Designing a minibinder against a phage protein from Anaerotignum

The target is a phage protein from Anaerotignum.

Target sequence: MNRFIKRNTVRELEILGNTYNVDFGNDEIPFIFQKVADESRNIAGEDDKTILENQKEIFKLAINIIIGNANASEQIFKYDNSAVLHSDVYKFLVDQFTEVMSEQSPYSPNRIK

Starting binder sequence: ERERIREFEREGRRMLDRAARLLEALAEAESPEEAQEIFKAFQDLFRDFEDFISELTEESRDNPRLLRLTLTFQARFFDLFGSFYVEWRR

Folding the sequences together gives this model.
């Protein structure tokens, strides 16, 4: 069996003791960022606590999709379900995406594809 | 409290305005070299935004109103970031 595997956009990440292989070359990731923004803008709630709980759910879904593992958020937030931690993990994934994007300058061989 | 919140709102809006201007500049870039310079400026702004959000998140741990502001800025900035990436790949 002959296989070609391109590994320069894949990152092996450890998040709170959980290990994932995340492909930041996934074309859907920028649209996930946009979807999170849209949903966060439209959160309805009777009080700040309800709004925070809804915000956490938005992060959980985004994290699962970015990582490519439907169980990732459950594993990551098993012992700490704080809104601050959700925000921090989401920001960490955005940071990793940004790093991969900086490696794909217009003159990078990876862009010639 | 109100004074602190207004201060964060002004800073956040300045960062959003700058991000929007960089997106416009990228769309109008006439050379790969110009586009690369704009991309680097956006990366620097992104780092500044991360520092801003980290500070705001820590101050908002016990302040639900401030936390809402934090999440609003985060959402709006990442929307612009997504748009910037789509434009950069064009």
């Amino acid at each position: 069996m002959n296989r070609f595997i391109k590994r320069n956009t894949v990152r092996e990440l450890e998040i709170l003791g959980n290990t994932y292989n995340v492909d930041f070359g996934n074309d859907e990731i920028p649209f996930i960022f946009q979807k999170v923004a849209d949903e966060s803008r439209n959160i309805a709630g009777e009080d700040d606590k309800t709004i925070l709980e809804n915000q956490k759910e938005i992060f959980k879904l985004a994290i699962n999709i970015i990582i490519g593992n439907a169980n990732a958020s459950e594993q990551i937030f098993k012992y700490d379900n704080s809104a601050v931690l959700h925000s921090d993990v989401y920001k960490f994934l955005v940071d990793q995406f940004t790093e991969v994007m900086s490696e794909q300058s217009p003159y990078s061989p990876n862009r010639i594809k | 409290e109100r004074e602190r919140i207004r201060e964060f709102e002004r800073e956040g809006r300045r960062m959003l305005d700058r991000a929007a201007r960089l997106l416009e500049a990228l769309a109008e870039a006439e050379s790969p070299e110009e586009a690369q310079e704009i991309f680097k400026a956006f990366q620097d702004l992104f780092r500044d935004f991360e520092d801003f959000i980290s500070e705001l998140t820590e101050e908002s741990r016990d302040n639900p109103r401030l936390l809402r502001l934090t999440l609003t800025f985060q959402a709006r900035f990442f929307d612009l970031f997504g748009s910037f990436y789509v434009e950069w790949r064009r």

All structures and binding effects described here are computed, and none has been checked by experiment.

1. What happens when F81L puts leucine in place of phenylalanine in the binder's third helix? The starting design has no reliably modeled placement, so F81 has no partners to name. Predicted affinity rises sharply, and this design becomes the reference. L81 nestles against target residues F33, V94, F97 and T98, a largely nonpolar patch that probably accommodates leucine more easily than a rigid aromatic ring.

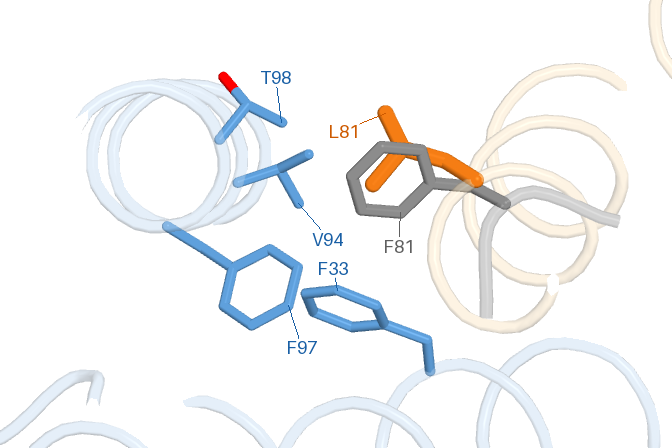
F81L is shown with the old side chain gray, the new one orange, and target residues F33, V94, F97 and T98 blue. Dashes in these pictures mark polar contacts in a single prediction; some don't hold up in repeat predictions, and the text doesn't count them.

2. Binder L67, also in helix 3, rests against the target's L52 and V84, so how does its isomer fare in L67I? Predicted binding is greatly reduced, and leucine stays. I67 touches only L52, and binder T57 loses V84 as well. Isoleucine branches nearer the backbone, which may spoil the fit even though it is just as hydrophobic.

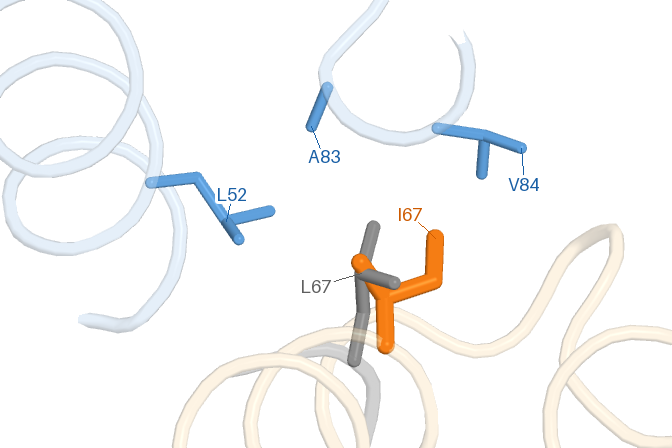
L67I appears beside target residues L52, A83 and V84.

3. Y85 in binder helix 3 lies on target F97, T98 and M101. What does a larger ring do in Y85W? The edit is computed to be unfavorable and is dropped. W85 keeps F97 and M101 but misses T98, while binder L81 parts from target V94, F97 and T98. The extra bulk seems to disturb packing one helical turn away.

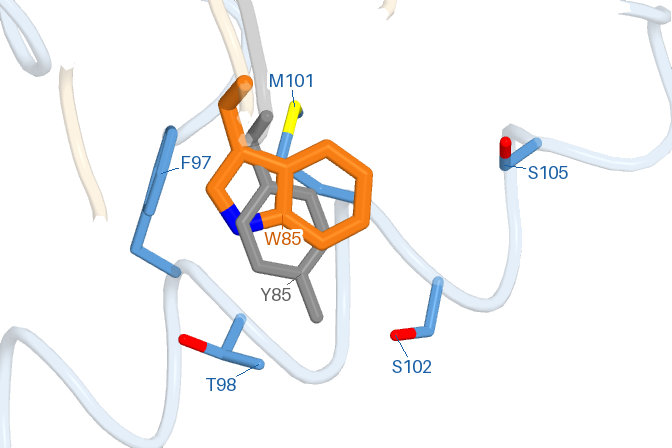
Y85W is drawn with target residues F97, T98, M101, S102 and S105.

4. Q74 in binder helix 3 forms a hydrogen bond with target S87. What follows when Q74N keeps the amide but shortens its stem by one carbon? Predicted affinity falls steeply, so the reference keeps glutamine. The binder can no longer be placed with confidence. A plausible reason is that the shorter side chain cannot reach S87 with the geometry a hydrogen bond requires.

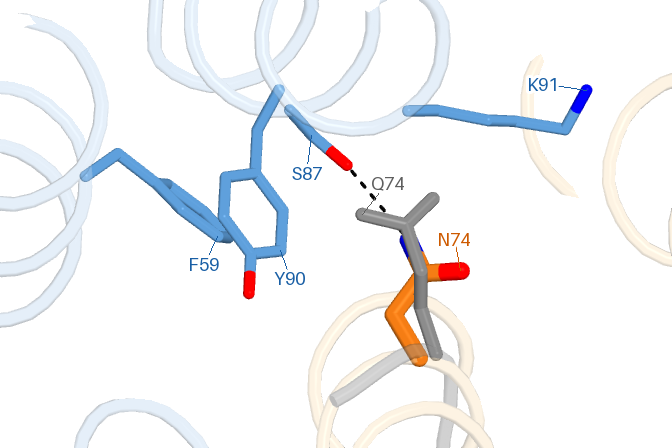
Target residues F59, S87, Y90 and K91 accompany Q74N.

5. Binder R76, in helix 3, sits near another positive charge, the target's R41. How does the neutral ring of R76W compare? Predicted binding is essentially unchanged, and the edit is not adopted. W76 leans on target A37 and R41 and hydrogen bonds to the A37 backbone, but binder A75 loses touch with A37. The gains and losses may cancel.

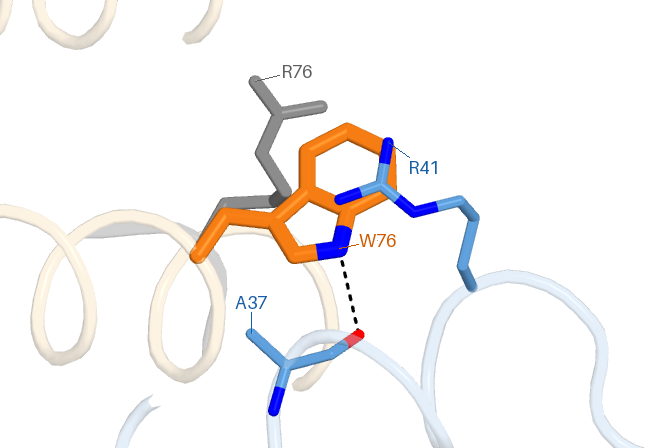
R76W is seen with target residues A37 and R41.

6. What if Y85N puts a small polar side chain where the binder's tyrosine covers target F97, T98 and M101? This is computed to be highly unfavorable, and Y85 remains. No dependable model of the complex emerges, so there are no new contacts to inspect. Asparagine is presumably too short and too polar to cover this greasy surface.

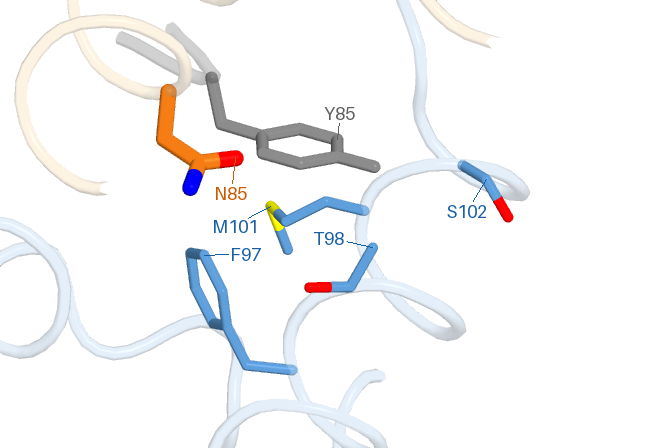
Y85N is pictured with target residues F97, T98, M101 and S102.

7. In binder helix 2, F46 touches target T98. What comes of trading its ring for a positive charge in F46K? Predicted binding is improved, and the reference now carries F81L and F46K. K46 forms a salt bridge with target D95, an attraction that apparently outweighs the nearby positive charge of target K91. Packing also adjusts elsewhere, with binder D79 meeting target F33 and binder V86 taking over from L81 on target F97.

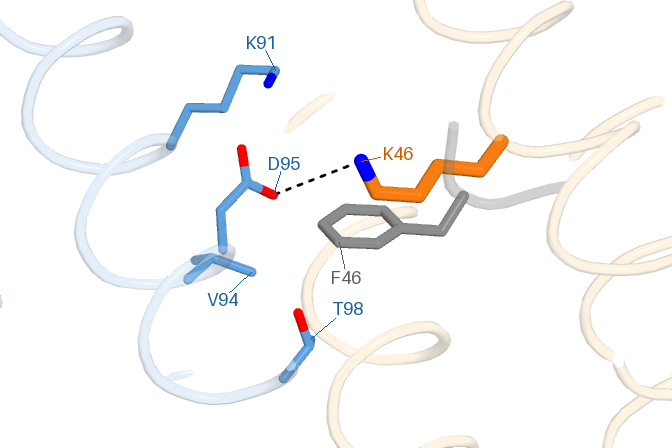
F46K is shown among target residues K91, V94, D95 and T98.

8. E30, in a binder loop, only grazes target I112. Does making it hydrophobic with E30I matter? Predicted affinity holds about level, and the reference stands. I30 finds no lasting partner on the target, which suggests that this position is too peripheral for either side chain to contribute much.

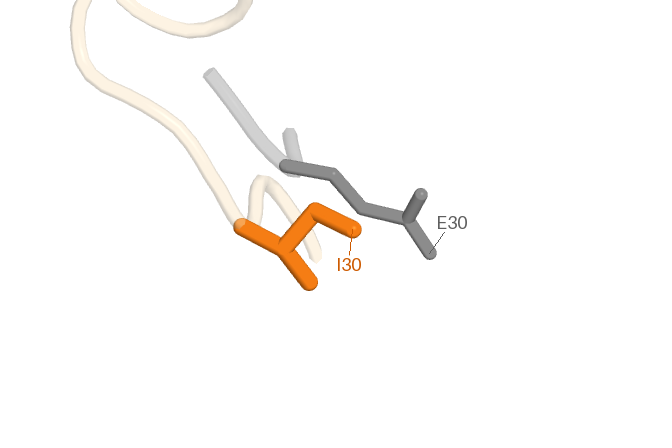
E30I is shown with no target residue near enough to draw.

9. R65 in binder helix 3 lies against target D48. How does R65K, an exchange of one positive side chain for another, turn out? Predicted affinity falls, so arginine is retained. K65 still touches D48, and the design even adds contacts, from binder P32 and A35 to target Y107 and from binder W88 to target S105. These contacts do not explain the loss, though arginine's broad charged tip may suit D48 better.

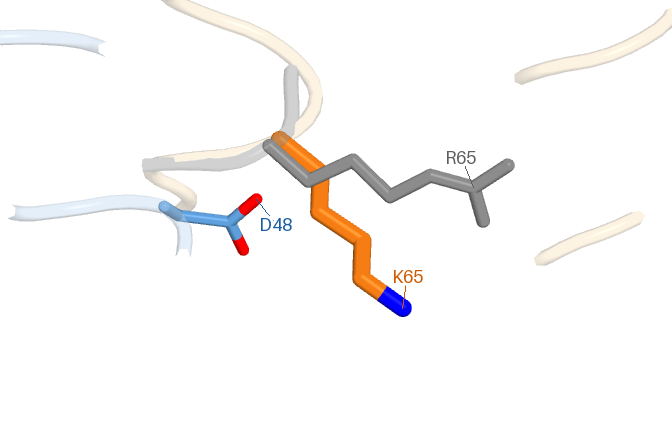
R65K appears next to target residue D48.

10. The binder's last residue, R90, lies beyond helix 3 and close to the similarly charged target R111. What is the effect of removing that charge with R90Y? Predicted binding is reduced, and the edit is set aside. Y90 makes a backbone hydrogen bond with R111, while binder V86 comes away from target F97. That lost packing may cost more than a bond at the chain's end returns.

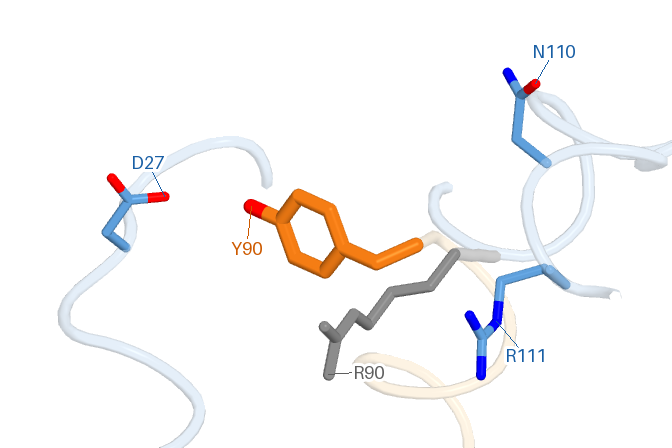
R90Y is drawn alongside target residues D27, N110 and R111.

11. E50 in binder helix 2 forms a salt bridge with target K91 but also sits near the negative target D95. What does E50W make of this mixed setting? The edit is computed to be strongly unfavorable, leaving E50 in place. W50 lies along K91 and hydrogen bonds to D95, but the salt bridge is gone. The binder also shifts, its T57 and R65 leaving target V84 and D48. The charge pair probably helps hold the helices in register, although tryptophan's bulk could also drive the shift.

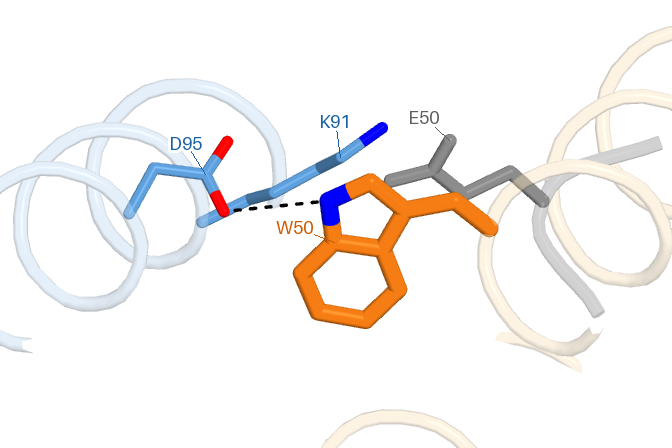
Target residues K91 and D95 are displayed with E50W.

12. Binder R65 meets target D48, so what happens when R65Q offers a polar but uncharged partner? Predicted affinity falls a long way, and the reference is unaltered. Q65 hardly reaches D48. Since lysine costs less here, positive charge, length or both seem to matter.

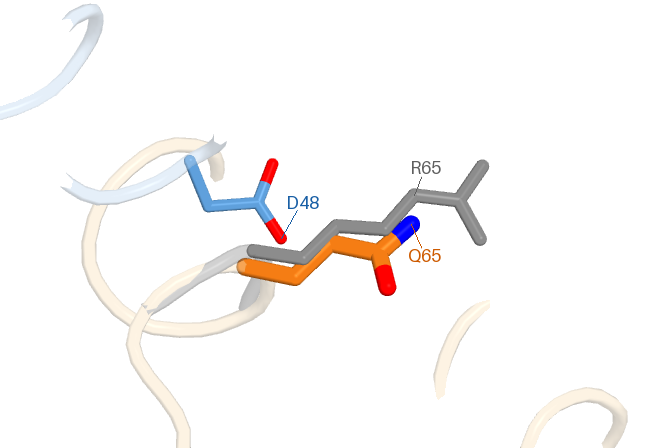
R65Q is pictured near target residue D48.

13. The small A35 in binder helix 2 touches target I112. What does a long, charged side chain do there in A35K? Predicted affinity rises, and A35K joins F81L and F46K in the reference. K35 lies against target Y107, which also gains packing from binder P32 and a hydrogen bond to its backbone from binder Q36. Binder Y85 picks up target S102 too. No salt bridge appears, so the benefit may come from lysine's long stem helping to settle this target loop against helix 2.

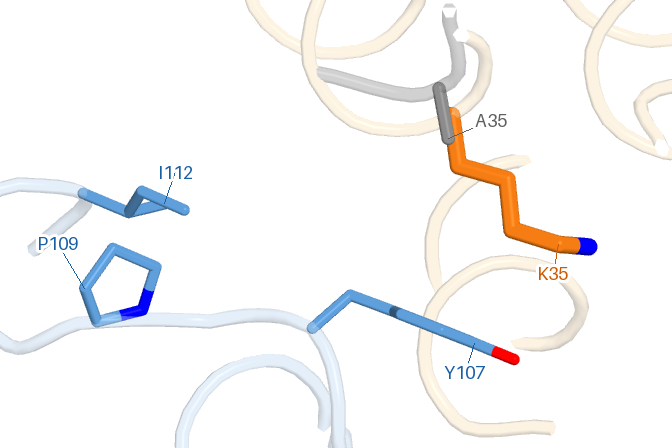
A35K is seen with target residues Y107, P109 and I112.

14. Binder Y85 now contacts target T98, M101 and S102. What results when Y85F removes only its hydroxyl? Predicted binding is reduced, so tyrosine is kept. F85 holds on to T98 and M101 but not S102, and the contacts of binder Q36 with target Y107 and binder L71 with target A83 disappear. Taken with the tryptophan and asparagine designs, this suggests that the site suits both tyrosine's ring size and its polar tip.

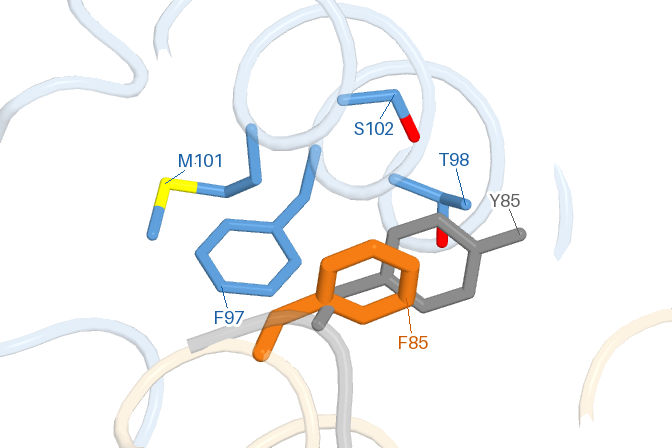
Y85F appears with target residues F97, T98, M101 and S102.

15. At the end of binder helix 3, R89 rests on target M101 and Q104, near the positive target R7. How does R89W fare? It is computed to be unfavorable and is not carried forward. W89 contacts R7 and M101 but gives up Q104, while binder Q36 and L71 lose target Y107 and A83, respectively. Relief from repulsion apparently does not repay a poorer fit.

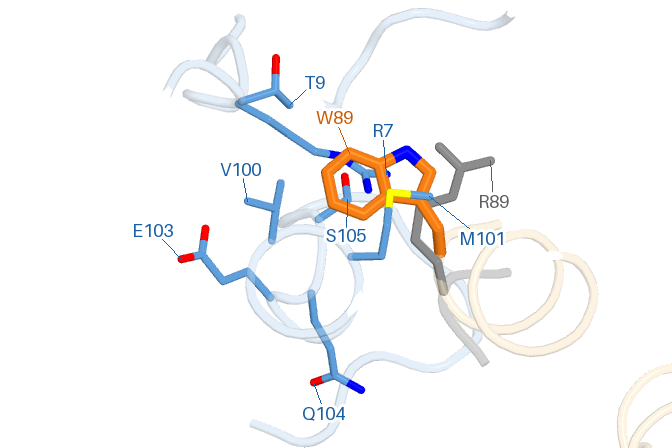
R89W is shown with nearby target residues, including R7, M101 and Q104.

16. What about R65N, which sets a short amide where the binder's arginine touches target D48? Predicted binding is much reduced, and R65 stays. N65 only brushes D48, and binder L71 and V86 separate from target A83 and F97. Both neutral amides do worse than lysine, supporting the inference that this acidic spot prefers a long, positive partner.

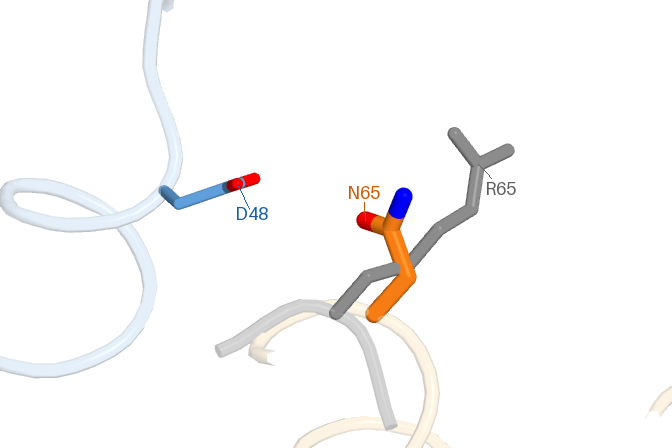
Target residue D48 is drawn beside R65N.

17. D79 in binder helix 3 sits against target F33, Q34 and A37. What does reversing its charge with D79K bring? Predicted affinity falls, and the reference keeps aspartate. K79 retains Q34 and A37 but loses F33, and binder L71 and T72 draw away from target A83 and S40. The shorter side chain may simply fit better, though this edit cannot separate size from charge.

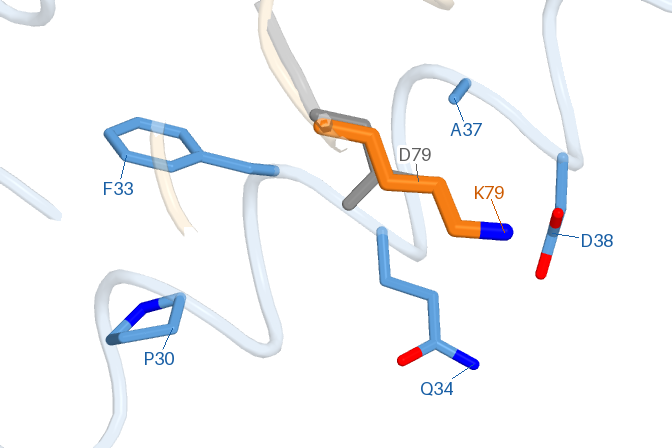
D79K is displayed with target residues P30, F33, Q34, A37 and D38.

18. A75 in binder helix 3 presents its methyl group to target V36. What happens when A75R lengthens it and adds a charge? Predicted affinity falls sharply, and alanine is retained. R75 forms a salt bridge with target E28 and touches target I32 and I65, but with the binder docked differently. Arginine probably has no room in the original arrangement, and a new salt bridge need not make up for displacing an interface.

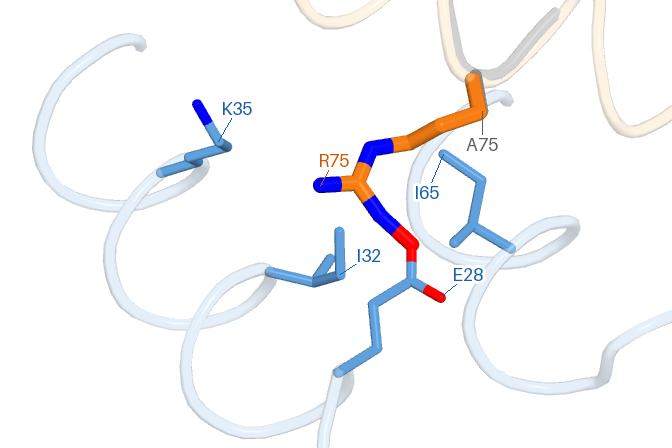
A75R is shown with target residues E28, I32, K35 and I65, with the old binder overlaid on the new pose.

The best design overall carries F81L, F46K and A35K. Its predicted binding is greatly improved over the start, and its interface is modeled with confidence.

Final binder sequence: ERERIREFEREGRRMLDRAARLLEALAEAESPEEKQEIFKAFQDLKRDFEDFISELTEESRDNPRLLRLTLTFQARFFDLLGSFYVEWRR

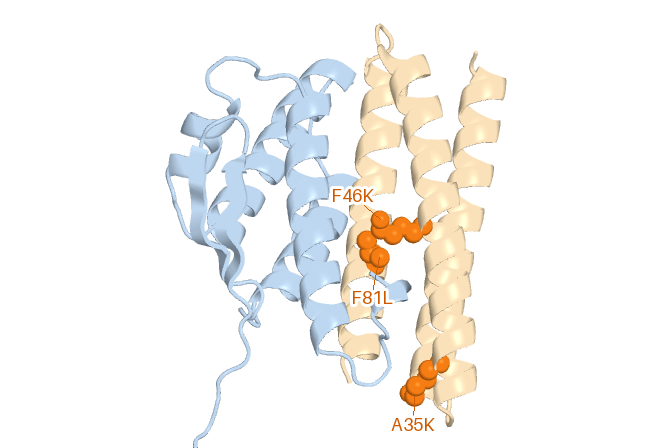
The whole final complex has the target in pale blue and the binder in pale orange, with side chains that differ from the start as orange spheres.

The predictions favor a binder that lays helix 3 along the target's helices with closely fitted side chains. They prefer leucine at binder position 81, near target T98, and at 67, against target L52. Position 85 is best served by tyrosine on target T98, M101 and S102, position 74 by a glutamine that reaches target S87, and position 75 by a small residue facing target V36. Arginine is preferred at 65, beside target D48, and at 89, on target M101 and Q104, while aspartate outdoes lysine at 79. Binder L71, T72, F78 and W88 also line the modeled interface, but no edit tests them.

On binder helix 2, the predictions favor complementary charges, with K46 paired to target D95 and E50 to target K91, along with a long side chain at 35 to meet target Y107. They argue against shortening binder residues 65, 74 or 85, moving the branch point at 67, or crowding position 75. They also give no reason to add aromatic bulk for its own sake: tryptophan lowers predicted affinity at 50, 85 and 89, as tyrosine does at 90, and gains nothing at 76.